# Reshaping a nanobody against an ABM domain-containing protein

The surface this nanobody covers on its target, an ABM domain-containing protein, takes in two helical stretches, a loop and the neighboring β-strands. It mixes aromatic and aliphatic side chains with polar and charged ones.

Target sequence: MSNIVELASFYLKKEVSLPDFFQVSDKFNSEFLSVQKGYISRKLLVNGEKWLDLVIWETMEDAQNAVKEFYNSKPALEYASFMLENEGDLLHFSVQKSY

Starting nanobody: QVQLVESGGGLVQAGGSLRLSCAVSGRSFNKYIIGWFRQAPGKEREFVAGIIVVLNITYVADSAKGRFTISRDNAKNSVYLQMDSLKPEDTALYYCAARPLFVAKPGQEPEGYAYWGQGTQVTVSS

All structures and binding effects here are computed, not measured. Numbering runs sequentially along each chain rather than by an antibody scheme. Every substitution is in the nanobody, whose binding loops are CDR1, CDR2 and CDR3, and each variant is compared with its parent, the best design so far.

## G to A at position 107

Predicted affinity rises sharply with this CDR3 substitution. Alanine, like glycine, only grazes target Y71, so its own contacts don't explain the gain. Elsewhere, binder R99 settles against Y71, while binder L55 leaves target L90. Alanine may help by restricting the loop's flexibility. This variant becomes the parent.

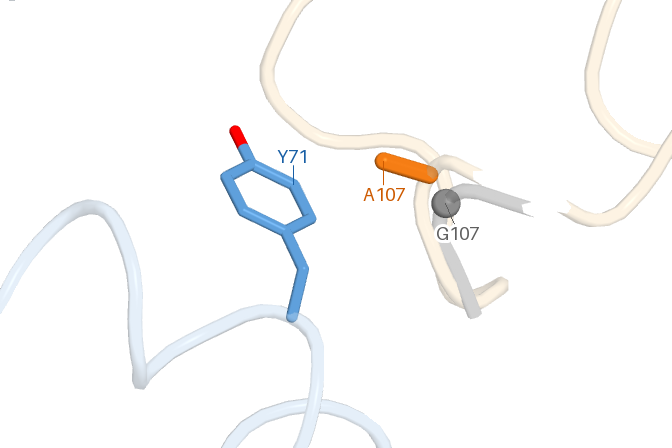
G to A at position 107 beside target Y71, with the old side chain gray, the new one orange and target residues blue. Here and below, any dashes link polar atoms that lie close in one sampled model; the text follows the consensus of the predictions, so the two can differ.

## K to L at position 105, Q to E at position 108

This pair is predicted to be neutral, and the parent stays. Position 105 skims target Y71 and L77 either way, while position 108 gives up a faint contact with target N72. Binder R99 also loses its packing on Y71, suggesting that this contact alone doesn't explain the previous gain.

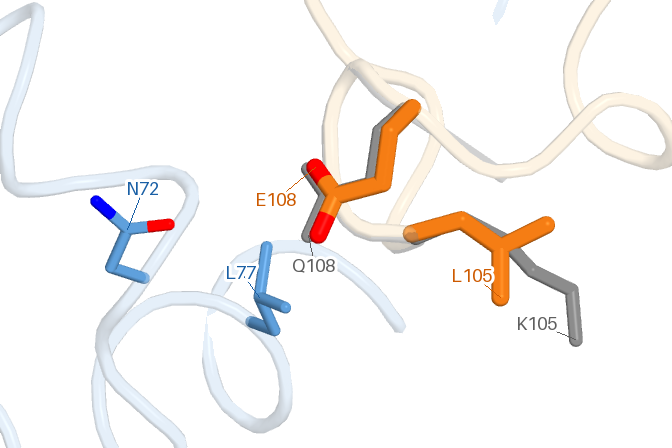
K to L at position 105 and Q to E at position 108, with target N72 and L77.

## L to H at position 55

The variant is predicted to bind more weakly. In CDR2, leucine lies against target V67 and H92; histidine keeps H92 but trades V67 for L90. A polar ring may suit this largely hydrophobic spot between helix and strand less well.

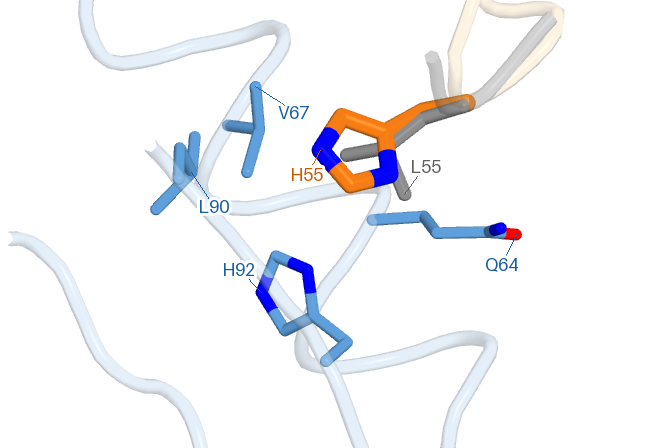
L to H at position 55, with target Q64, V67, L90 and H92.

## R to Y at position 99, P to E at position 106

Predicted affinity falls steeply. Tyrosine preserves arginine's contact with target Y71, but glutamate loses proline's packing against target L77. Binder L101's backbone hydrogen bond to Y71 also disappears, as do contacts from binder P100 to target E85 and binder A104 to target A80. Either substitution could be unsettling CDR3.

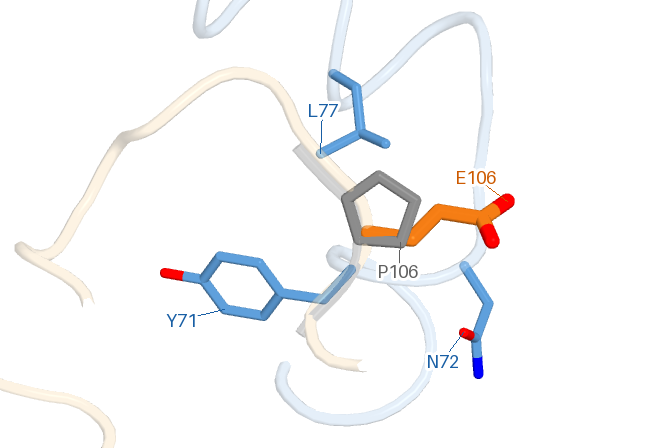
P to E at position 106, with target Y71, N72 and L77.

## P to D at position 106

This variant comes out behind in the prediction. Aspartate merely brushes target Y71, N72 and L77, and although binder A107 now meets Y71, binder A104 loses target A80. Proline's rigid, nonpolar ring is probably a better partner for L77 than a carboxylate is.

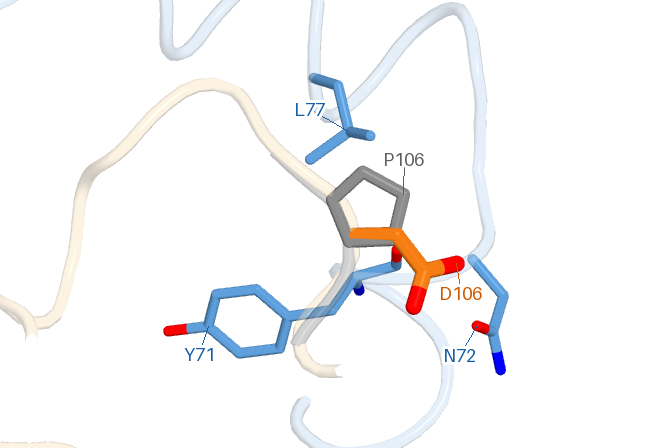
P to D at position 106, with target Y71, N72 and L77.

## I to K at position 33

The substitution is predicted to be strongly deleterious. This CDR1 isoleucine rests against target Y71, whereas lysine finds no stable partner on the target. The likely cost is replacing a hydrophobic support for the aromatic ring with a flexible, charged chain.

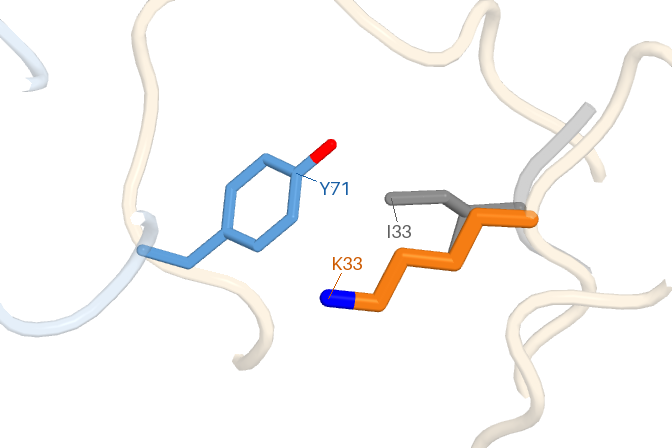
I to K at position 33, with target Y71.

## L to Y at position 101

Predicted affinity falls. Tyrosine retains the backbone hydrogen bond to target Y71 and adds packing against target L90, but binder A104 slips off target A80. Accommodating the larger ring may displace CDR3, outweighing the added contact.

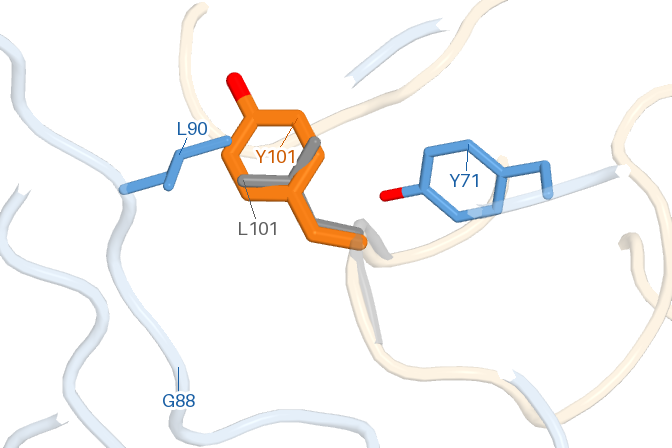
L to Y at position 101, with target Y71, G88 and L90.

## T to W at position 58, Y to Q at position 59

The double variant is predicted to bind more weakly. In the parent, both residues hold target K68: T58 through a backbone hydrogen bond, Y59 by packing against it and bonding to its backbone. Tryptophan hardly reaches K68, and glutamine makes no lasting contact. New packing elsewhere, on target D89, L90 and L91, apparently cannot compensate.

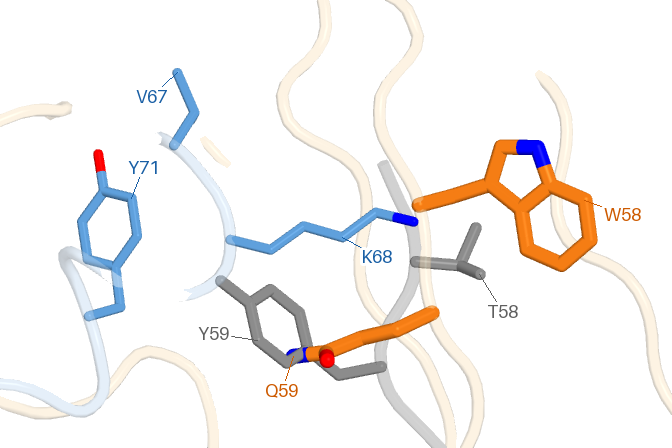
T to W at position 58 and Y to Q at position 59, with target V67, K68 and Y71.

## A to S at position 104, A to G at position 107

The pair comes out far behind in the prediction. Serine keeps alanine's contact with target S81 but loses A80. Position 107 still grazes target Y71, while binder R99 stops packing there. Undoing the earlier favorable substitution at 107 plausibly explains much of the drop, though serine's share is unknown.

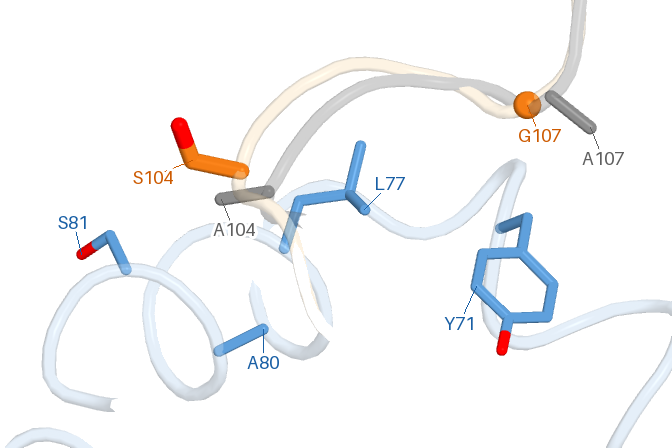
A to S at position 104 and A to G at position 107, with target Y71, L77, A80 and S81.

## R to L at position 99, P to G at position 106

Here predicted affinity falls a long way. Leucine loses arginine's hold on target Y71, and glycine only skims target L77, where proline sits snugly. Binder L101's hydrogen bond to Y71 goes too, along with packing on target E85 and A80. A floppier loop could be responsible, but the two substitutions cannot be separated.

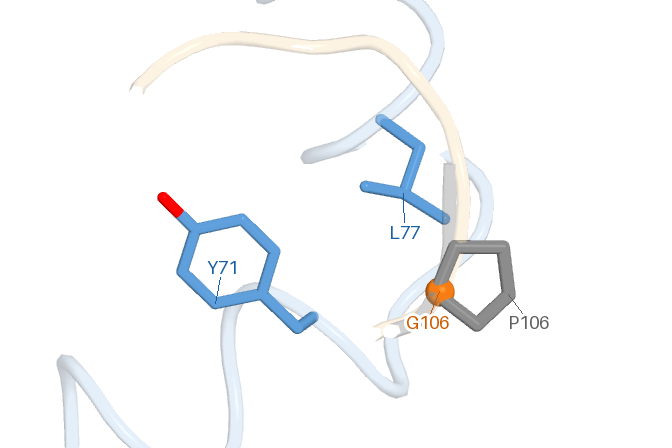
P to G at position 106, with target Y71 and L77.

## L to A at position 101

This variant is predicted to bind much more weakly. The backbone hydrogen bond to target Y71 survives, so the contacts offer no clear explanation. Leucine may fill space or brace CDR3 in a way that a methyl group cannot.

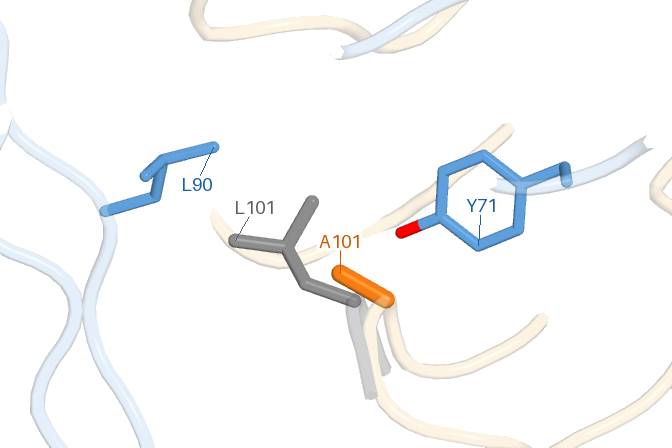
L to A at position 101, with target Y71 and L90.

## I to Q at position 57, P to I at position 106

Together these are predicted to be deleterious. Binder I57 spans Q64, V67 and K68 on a target helix; glutamine keeps only Q64 and adds a hydrogen bond to N65. Position 106 switches from target L77 to Y71. Lost nonpolar packing at either site could account for the decline.

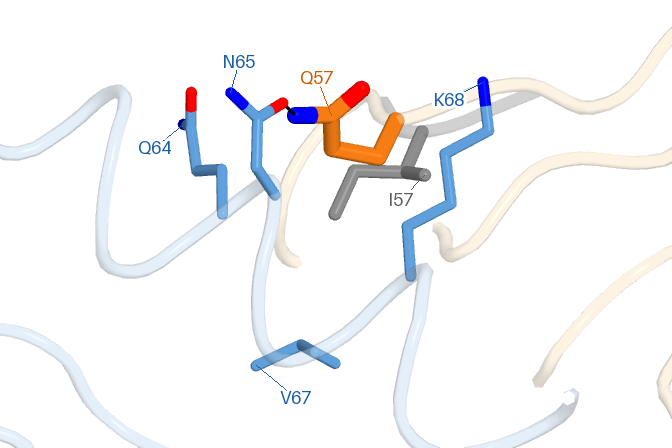
I to Q at position 57, with target Q64, N65, V67 and K68.

## V to F at position 54, F to I at position 102

The prediction puts this variant behind the parent. Phenylalanine at 54 firms up a marginal contact with target L90. At 102, isoleucine keeps target M83 and G88 but no longer reaches F10 or D89, and contacts elsewhere with target H92, E85 and A80 lapse. The new ring may not repay the loss of the old one.

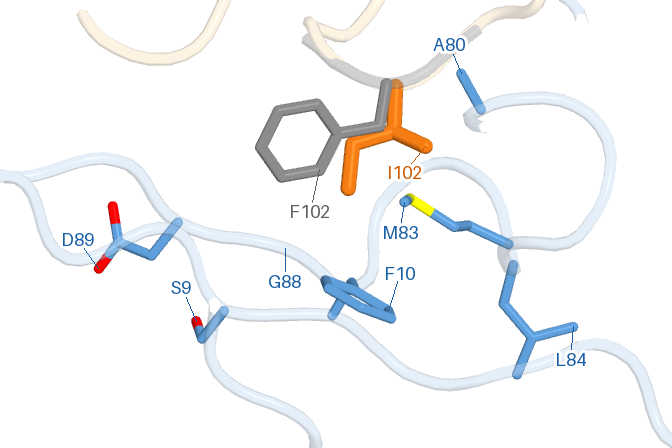
F to I at position 102, with target S9, F10, A80, M83, L84, G88 and D89.

## L to M at position 101, A to Y at position 104

Predicted affinity falls sharply. Methionine maintains the backbone bond to target Y71 and picks up L90. Where alanine meets target A80 and S81, tyrosine lies across L77, E78 and S81. Its bulk may crowd this helix, although methionine could also contribute.

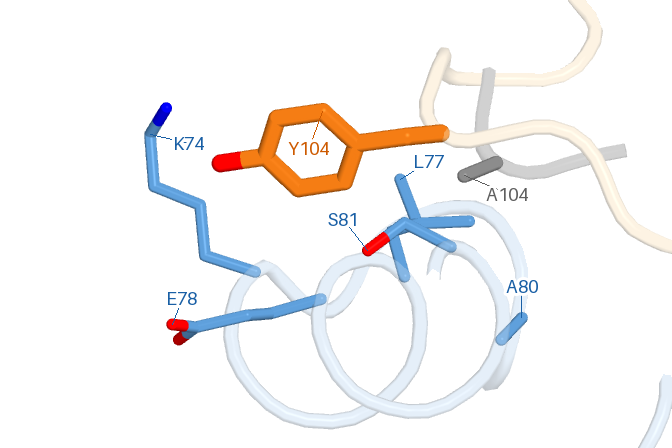
A to Y at position 104, with target K74, L77, E78, A80 and S81.

## I to V at position 33

The valine variant is predicted to bind more weakly. One carbon shorter than isoleucine, it scarcely reaches target Y71. Taken with the lysine result, this suggests that the position needs both hydrophobicity and sufficient reach.

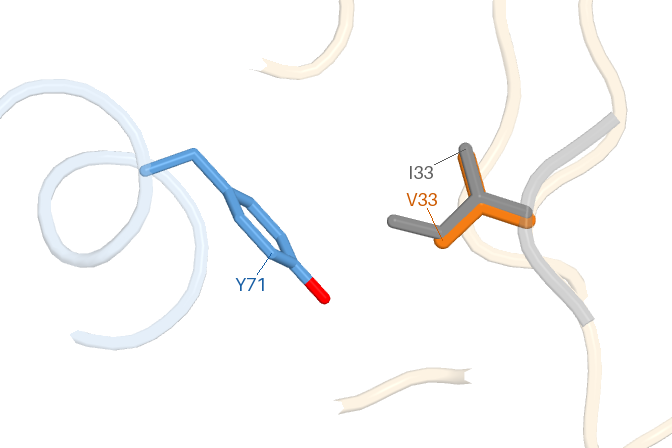
I to V at position 33, with target Y71.

## K to R at position 31, A to G at position 104

This variant is predicted to bind more tightly. Lysine only brushes target G88 and D89, whereas arginine packs against D89 and forms a salt bridge with it. Glycine loosens alanine's contacts with target A80 and S81. Meanwhile, binder L101 gains target D89, and binder F102 exchanges D89 for target A8. The salt bridge is a plausible contributor, but neither substitution is tested alone. Both pass into the new parent.

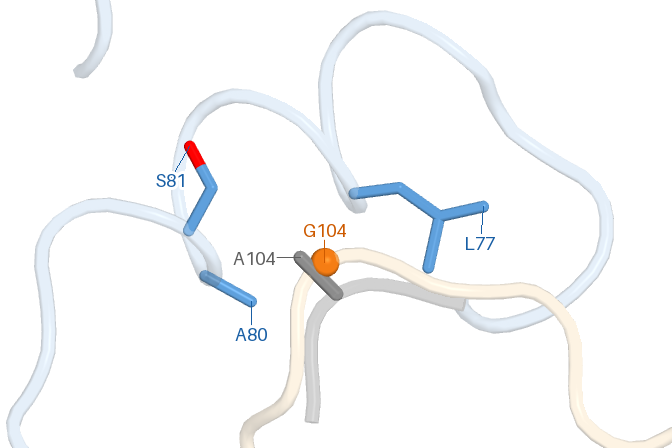
A to G at position 104, with target L77, A80 and S81.

## G to R at position 104

The substitution is predicted to be highly deleterious. Glycine sits lightly by the target helix, while arginine presses against its L77, E78 and S81. Binder R31 loses packing on target D89, and binder F102 leaves target A8. As with tyrosine, a large side chain here may push the nanobody out of position.

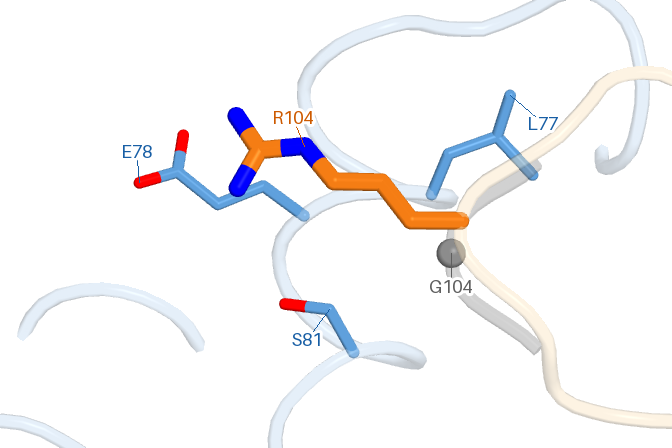
G to R at position 104, with target L77, E78 and S81.

## The resulting design

The best design combines K to R at position 31, A to G at position 104 and G to A at position 107. It comes out far ahead of the starting nanobody in the prediction, with a confidently modelled interface.

Final sequence: QVQLVESGGGLVQAGGSLRLSCAVSGRSFNRYIIGWFRQAPGKEREFVAGIIVVLNITYVADSAKGRFTISRDNAKNSVYLQMDSLKPEDTALYYCAARPLFVGKPAQEPEGYAYWGQGTQVTVSS

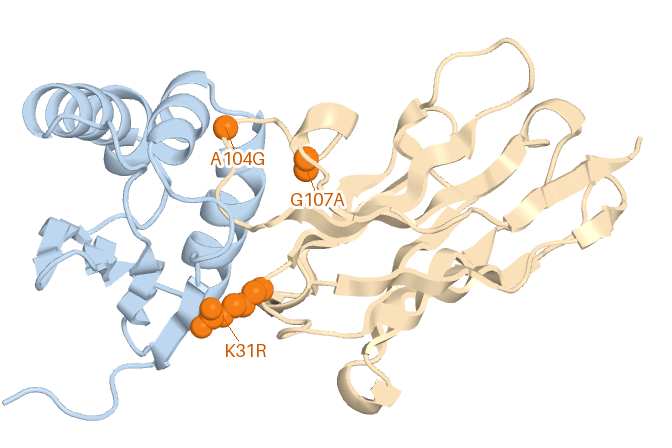
The final complex, with the target pale blue, the binder pale orange and side chains that differ from the start as orange spheres.

## What this target wants from a binder

The predictions favor surrounding target Y71 with binder I33, I52, Y59 and R99, plus a backbone hydrogen bond from L101. Isoleucine at 33 and leucine at 101 outperform every replacement tried. Along target Q64, V67 and K68, they favor aliphatic side chains at binder positions 55 and 57, with T58 and Y59 supplying hydrogen bonds.

In CDR3, the preferred pattern is an aromatic ring at 102 against target M83 and G88, proline at 106 against target L77, and alanine at 107. Arginine at binder position 31, facing target D89, is favored together with glycine at 104.

The predictions argue against charge at binder positions 33 and 106, bulk at 104 and glycine at 107. Preferences at 31, 57, 58, 59, 99 and 102 are less certain, because they rest on paired substitutions.